The residue that stands out at this site is a target glutamate on a β-strand: the antibody pairs with its backbone and meets its side chain with a salt bridge. The target is a DUF2158 domain-containing protein from Janthinobacterium, possibly just one domain of it, and the binder is an antibody Fv. All structures and binding changes here are computed, with nothing measured at the bench.

Target sequence: MKQFHEGDIVRVKCGGPAMTVLCIDGDYFPEEENRTAVFCVYEKDQFLFEQAYPECALDIVRYEDA

Starting Fv: VH: QVQLVQSGAEVKKPGSSVKVSCKASGGSVNDGVYSWVRQAPGQGLEWMGWIRPFRGLTNYAQKFQGRVIITADESSNTAYMELNSLKSEDTAVYYCAKFGFSSDSPLRIAFPLNSDIWGQGTMVTVSS VL: DIVLTQTPLSLPVSLGDQASISCRSSQSVDDPDDPTFLHWYLQKPGQSPKLLIYKVSNRASGVPDRFSGSGSGTDFTLKISRVEAEDLGVYFCSQLTVLPITTFGAGTKLELK

Predicted complex (target, then binder):
């Protein structure tokens, strides 16, 4: 499985808004089999949200180009 | 309601450093993202970087990478911006602005788009 | 990197005039897979910036309805239907991709003739 990178556009596998990867923490869930959290930012209503997702919950929509 | 109070004006010589403080009141420094923005006299706003204190994550604008250090101290409830190797073109008002509030879980932070919280600004003058 | 170009850089007015300020983005803000936000800020003399309009056309809390924002794609406009003395200052457009990278336009100074 390809790693996510800051700036990638992602979506939760079961659907939802496009989100931007803010950062990745490889040891955020230390007691979980999938330890890596991908911090995503998205807009809803009058708020921007930052939310952590397990890596396996996300699909890539668009990789950030250099 | 959270308020941001910045340290006082400073006069610095070229080649020195400045560290501007931004004290949060009415909430925890760990409950958000702090951005630093500067404004040279008669010019526009320039984003410098941010910190998310809870996890110690930082991101710096490419122009300032290597010269800026943004930190936060939970015990004093204060965010800091340090700019090194000062030049005359670094003369500006430096603002902190807070984004992000705790919401319904430790996994999700919300940033209201319909309002913002800014400090009062700190004038830094770099002259010989 | 997104560049925001504001015009005019200075806008002299009389009180009661209608004012119009333009912001052009180097990249579209309408991409549903890369959500970005076009905001407007007002900075009054000696004050920090304050949010005026968010997401192109929505007024921030406490902003009078004489302020309106419009636009799409790369071209955006802020209008003031009747300029009051409290409206004088510098207006910035800003494009926020997704926190925390913020780009600002150079500003438009709204000032008395």
């Amino acid at each position: 499985m390809k790693q996510f990178h800051e700036g990638d556009i992602v979506r939760v596998k079961c659907g939802g808004p496009a989100m931007t990867v803010l950062c990745i923490d490889g040891d955020y869930f230390p007691e979980e089999e999938n330890r890596t959290a991908v911090f995503c930012v998205y807009e809803k209503d009058q708020f921007l949200f930052e939310q952590a997702y397990p890596e396996c919950a996300l699909d890539i929509v668009r990789y950030e180009d250099a | 309601q959270v308020q941001l109070v910045q340290s006082g004006a400073e006069v610095k010589k070229p080649g020195s450093s400045v560290k501007v403080s931004c004290k949060a009141s009415g909430g925890s420094v760990n409950d958000g993202v702090y951005s630093w923005v500067r404004q040279a006299p008669g010019q526009g706003l320039e984003w410098m970087g941010w910190i998310r204190p809870f996890r110690g994550l930082t991101n710096y604008a490419q122009k300032f990478q290597g010269r800026v250090i943004i930190t936060a101290d939970e015990s004093s409830n204060t965010a800091y911006m340090e700019l090194n190797s000062l030049k005359s073109e670094d003369t500006a008002v430096y603002y902190c602005a807070k984004f992000g509030f705790s919401s319904d879980s430790p996994l999700r932070i919300a940033f209201p788009l319909n309002s913002d919280i800014w400090g009062q600004g700190t004038m830094v003058t770099v002259s010989s | 990197d997104i560049v925001l170009t504001q015009t005019p850089l200075s806008l002299p007015v009389s009180l009661g005039d209608q004012a119009s300020i333009s912001c052009r983005s180097s990249q579209s803000v309408d991409d549903p897979d890369d959500p970005t936000f076009l905001h407007w800020y007002l900075q009054k003399p000696g004050q920090s910036p304050k949010l005026l309009i968010y997401k192109v056309s929505n007024r921030a809390s406490g902003v009078p309805d004489r302020f309106s924002g419009s636009g799409s794609g790369t071209d955006f406009t802020l209008k003031i239907s009747r300029v009051e003395a409290e409206d004088l200052g510098v207006y910035f457009c800003s494009q926020l991709t997704v926190l925390p990278i913020t780009t600002f336009g150079a500003g438009t100074k709204l000032e008395l003739k």

Numbering is sequential along each chain. That glutamate is target E50, and its partner is heavy R52. CDR-H3 runs alongside it, with heavy L107, I109, F111 and L113 making backbone hydrogen bonds to target A52, E50, L48 and Q46, respectively. Light CDR-L1 aspartates pair with target R62. Each mutant is compared with the template, meaning the best design so far.

Heavy L113S reduces predicted binding sharply. The CDR-H3 leucine bonds to the backbone of target Q46 and packs against Q46, F47 and L48. With serine, the model cannot place the antibody reliably, so there are no new contacts to read. A small polar side chain probably cannot cover this largely hydrophobic patch.

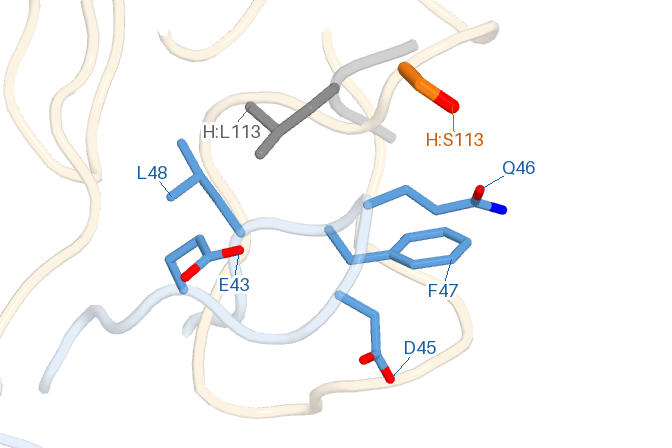
Heavy L113S overlaid on the earlier pose near target Q46, F47 and L48, with the old side chain gray, the new one orange and the target blue. Throughout, dashed lines are the polar contacts of just the one model drawn; some don't hold up in repeat predictions, and the text doesn't count them.

With heavy R52Y + P112D, predicted affinity increases. In CDR-H2, tyrosine trades the salt bridge to target E50 for a hydrogen bond and packs on E50 and L22, while heavy R55 takes over the charge pairing. In CDR-H3, aspartate keeps proline's contact with target F47 and adds a hydrogen bond to Q46. Either replacement could be responsible, and both go into the template.

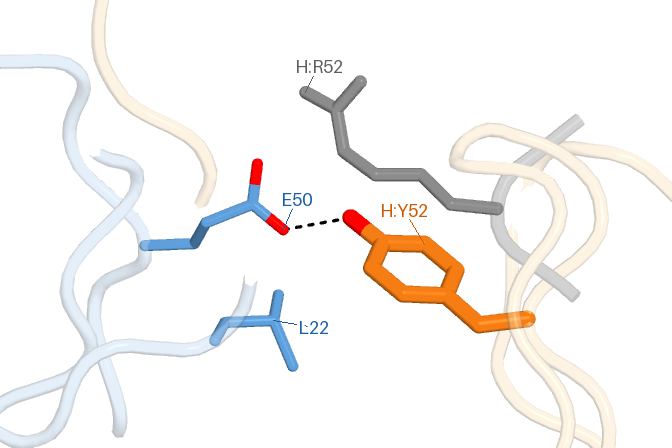
Heavy R52Y beside target L22 and E50.

Light P32R leaves predicted binding essentially unchanged. This CDR-L1 proline only grazes target A18, and arginine finds no lasting partner, so the added charge seems to have little to do. The template keeps proline.

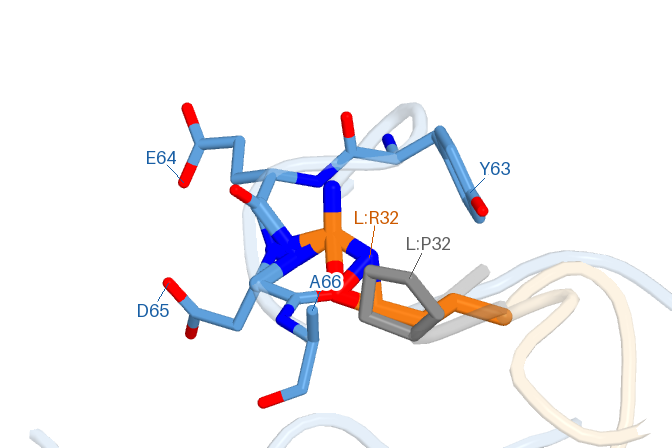
Light P32R near target Y63, E64, D65 and A66, with the old binder overlaid on the new pose.

The mutant heavy P106A + L107M + L113G scores far below the template. Heavy P106 hardly reaches target Y28, whereas L107 and L113 hold the two ends of the backbone pairing. No trustworthy pose emerges. Stripping the side chain from heavy 113 is the likeliest cause, given the serine result, though the other replacements may contribute.

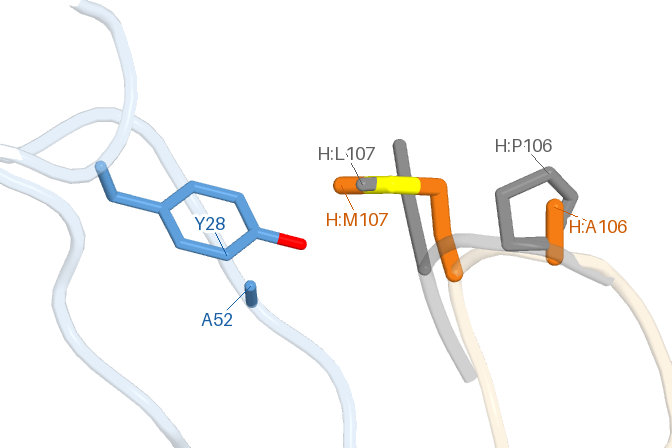
Heavy L107M and P106A near target Y28 and A52.

Predicted binding is also reduced by heavy I109V + L113N. Valine reproduces isoleucine's backbone bond and packing at target E50. Asparagine gives up the bond to target Q46 and barely brushes L48, and neighboring heavy D112 loses its hold on Q46 and F47. This again points to heavy 113, where a polar residue of roughly leucine's size appears insufficient.

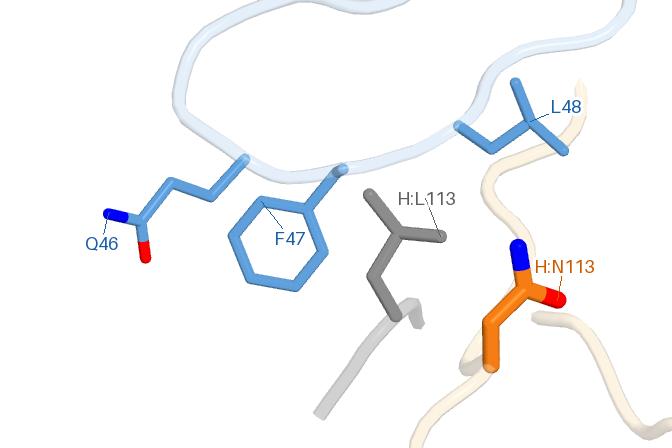
Heavy L113N beside target Q46, F47 and L48.

For heavy P106V + light V98S, predicted affinity decreases. Valine at heavy 106 makes no consistent contact, losing proline's faint touch on target Y28. Serine in CDR-L3 still meets target T20 and also reaches V41. Heavy F99 comes off target L48, but contacts are gained elsewhere, so they do not clearly explain the decline.

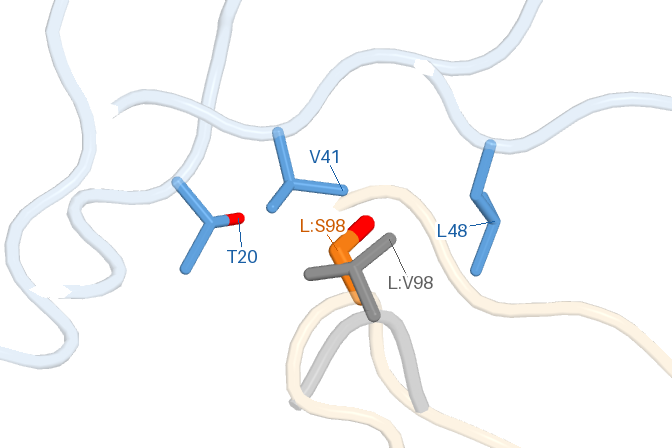
Light V98S near target T20, V41 and L48.

Heavy R108G scores below the template. This CDR-H3 arginine hydrogen-bonds to target Y42 and lies against F49 and Q51, while glycine manages only a glancing contact with E50. Heavy I109 also stops packing on target E50. Lost surface and a more flexible backbone within the paired strand are both plausible costs.

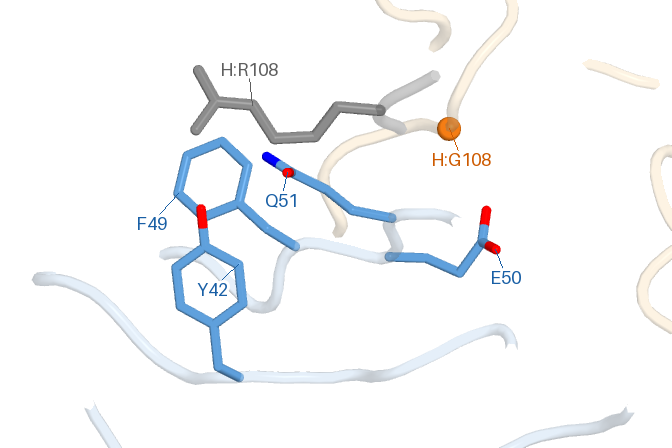
Heavy R108G with target Y42, F49, E50 and Q51.

With heavy R108Y, predicted binding is reduced. Tyrosine preserves the packing on target F49 and Q51 but misses the hydrogen bond to Y42, and heavy L113 slips off target F47. Bulk alone evidently does not stand in for arginine in this template.

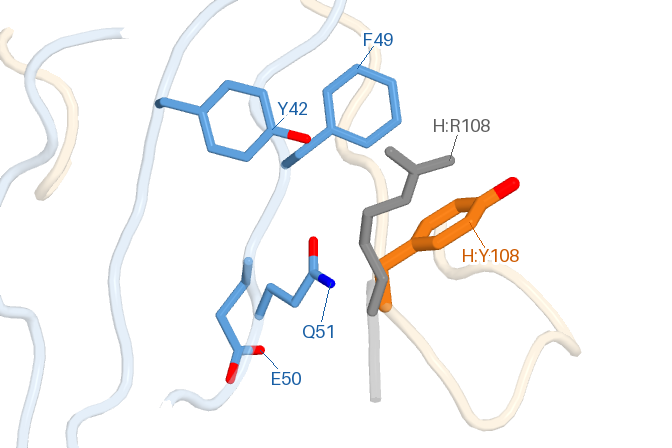
Heavy R108Y with target Y42, F49, E50 and Q51.

Heavy L107Y + R108F lowers predicted affinity too. Tyrosine loses leucine's backbone bond to target A52 and only skims Q51. Phenylalanine retains target F49 but neither Y42 nor Q51. Adjacent rings may fit poorly at this end of the strand, although their effects cannot be separated.

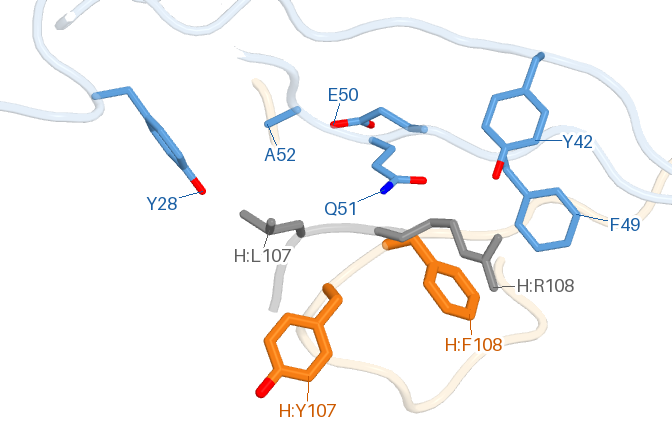
Heavy R108F and L107Y near target Y28, Y42, F49, Q51 and A52.

Predicted binding is improved by heavy L107N. In the template, leucine contributes only its backbone bond to target A52. Asparagine keeps that and adds a hydrogen bond to Y28 in a target loop, suggesting that a small polar group is more useful here. CDR-L1 also settles in, with light P32 bonding through its backbone to target R11, light D33 contacting V61 and light P35 contacting I9, though some packing on target L48 is lost. N107 joins the template.

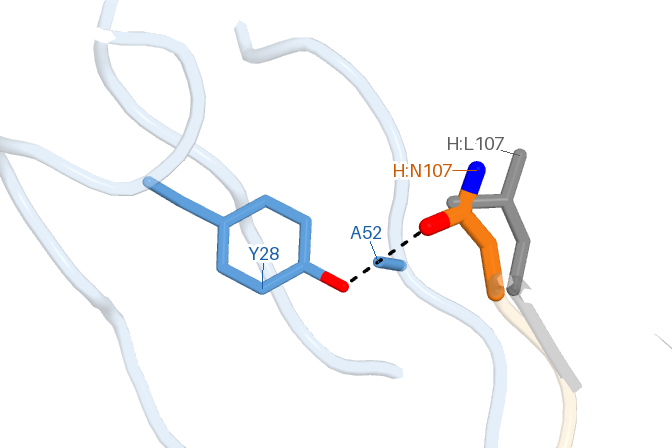
Heavy L107N beside target Y28 and A52.

Heavy A110M decreases predicted affinity. Alanine touches target F49, and methionine spans both F47 and F49, ordinarily a good match for a flexible hydrophobic side chain. However, light P32 loses its bond to target R11, and light P35 leaves I9 and A18. In this background, the local gain may come at the light chain's expense.

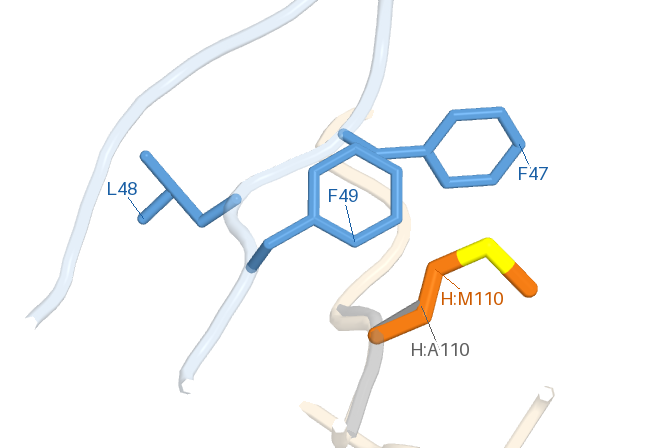
Heavy A110M against target F47, L48 and F49.

Light F37N scores far below the template. The CDR-L1 phenylalanine packs on target E43 and bonds to it through its backbone. Asparagine keeps contact but loses the bond, and light P32 and D33 let go of target R11 and V61, respectively. The ring probably helps support the whole loop.

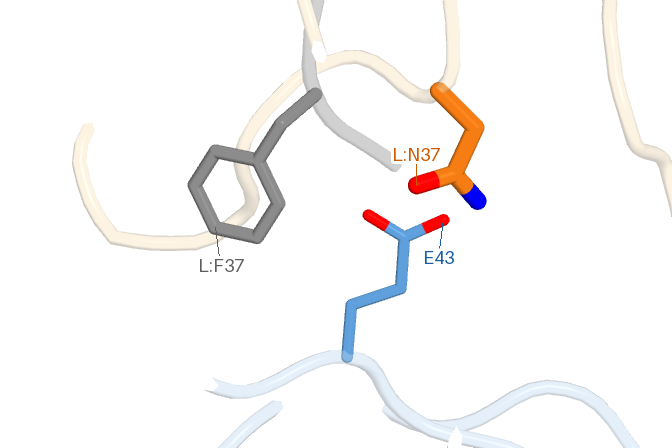
Light F37N beside target E43.

The combination heavy R55Q + light D33Y + light L96Q brings a large decrease in predicted affinity. It removes the heavy R55 salt bridge to target E50, the light D33 salt bridge to target R11, and the leucine that light 96 rests on target E43. The resulting pose is too uncertain to interpret. Losing charge pairs on both chains is a reasonable suspect, but no single replacement can be blamed.

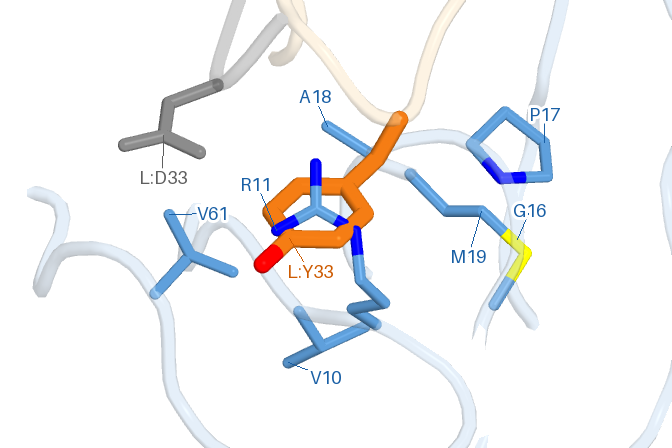
Light D33Y overlaid on the earlier pose near target R11, A18 and V61.

Light Y54I + L99W reduces predicted binding. The framework tyrosine lies against target D45 and Q46, and isoleucine holds on to neither. Tryptophan in CDR-L3 extends leucine's contact with target L22 to T20 and V41, yet light P35 leaves target I9 and M19, and light F37 loses its bond to E43. The larger footprint apparently fails to offset these losses.

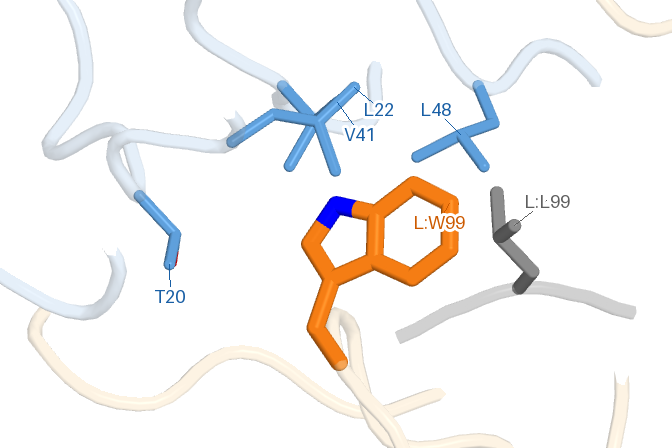
Light L99W near target T20, L22, V41 and L48, with the old binder overlaid on the new pose.

With heavy R108I + light D33Y, predicted affinity falls steeply. Isoleucine keeps only target Q51 among arginine's partners. Tyrosine spreads across target I9, A18, V61 and R62, but forfeits aspartate's salt bridge to R11 and backbone bond to R62. Both mutants carrying light D33Y fare badly, which suggests this basic patch prefers an acid, though neither isolates the replacement.

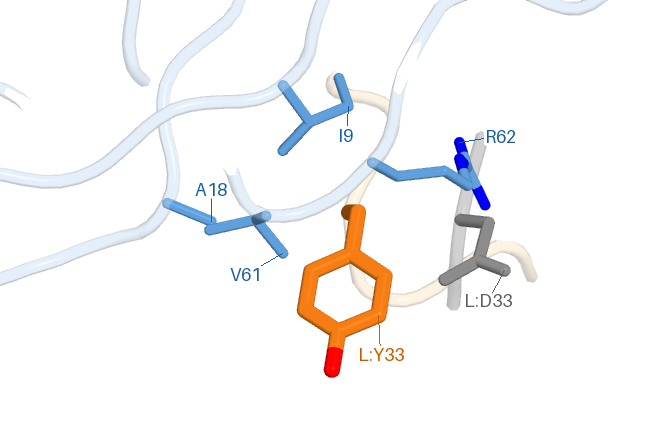
Light D33Y near target I9, A18, V61 and R62, with the old binder overlaid on the new pose.

Light D33E + D34G + Y54M scores well below the template, by a large margin. Glutamate retains target R11 and V61 but loses the backbone bond to R62. Glycine drops the faint contacts of light D34 with target A18 and R62, and methionine keeps target Q46 without D45. Light P32 and P35 lose contacts as well. Since the R11 salt bridge survives, CDR-L1 shape may matter alongside charge.

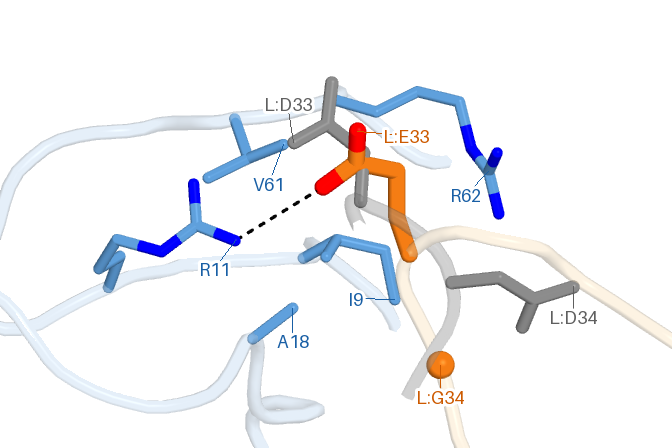
Light D33E and D34G near target I9, R11, A18, V61 and R62.

Heavy R108I + heavy A110M + light P100F improves predicted binding. Isoleucine again gives up target Y42 and F49 while keeping Q51, and methionine covers F47 and F49. Phenylalanine replaces proline against target L48, which heavy L113 regains and heavy F111 stops packing on. A110M lost ground alone and R108I did so in other company, so context matters, and the Y42 bond is evidently dispensable. Perhaps methionine takes over F49 while the new ring firms up the L48 patch, but P100F is never tested alone. All three replacements are kept.

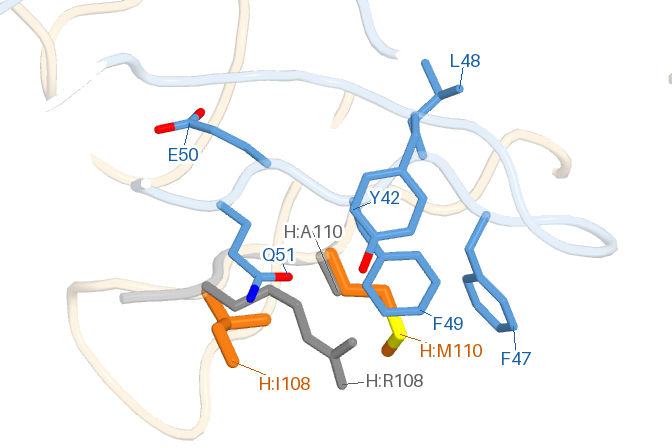
Heavy R108I and A110M with target Y42, F47, F49 and Q51.

This mutant is the best design overall. It carries heavy R52Y + L107N + R108I + A110M + P112D and light P100F, and its predicted binding is far better than that of the starting Fv, with a confidently modelled interface.

Final Fv: VH: QVQLVQSGAEVKKPGSSVKVSCKASGGSVNDGVYSWVRQAPGQGLEWMGWIYPFRGLTNYAQKFQGRVIITADESSNTAYMELNSLKSEDTAVYYCAKFGFSSDSPNIIMFDLNSDIWGQGTMVTVSS VL: DIVLTQTPLSLPVSLGDQASISCRSSQSVDDPDDPTFLHWYLQKPGQSPKLLIYKVSNRASGVPDRFSGSGSGTDFTLKISRVEAEDLGVYFCSQLTVLFITTFGAGTKLELK

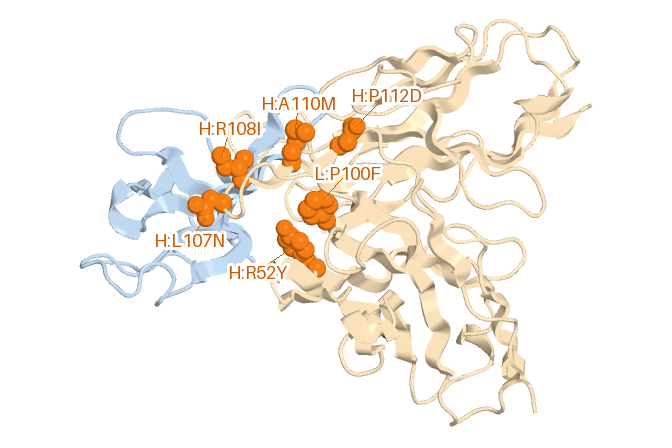
The final complex, with the target pale blue, the binder pale orange and side chains that differ from the start as orange spheres.

For this target, the predictions favor a CDR-H3 whose backbone pairs along target Q46 to A52, with leucine at heavy 113 on the hydrophobic patch and asparagine at heavy 107 reaching target Y28. Around target E50, they favor tyrosine at heavy 52 and arginine at heavy 55, accompanied by aspartate at heavy 112 for target Q46. Isoleucine at heavy 108, methionine at heavy 110 and phenylalanine at light 100 are supported only as a set. On the light chain, they favor aspartate at 33 facing target R11 and R62, phenylalanine at 37 against E43, and tyrosine at 54 against Q46.

They argue against small or polar residues at heavy 113, glycine or aromatic rings at heavy 108, and extra bulk that adds local contacts while pulling CDR-L1 away from the target.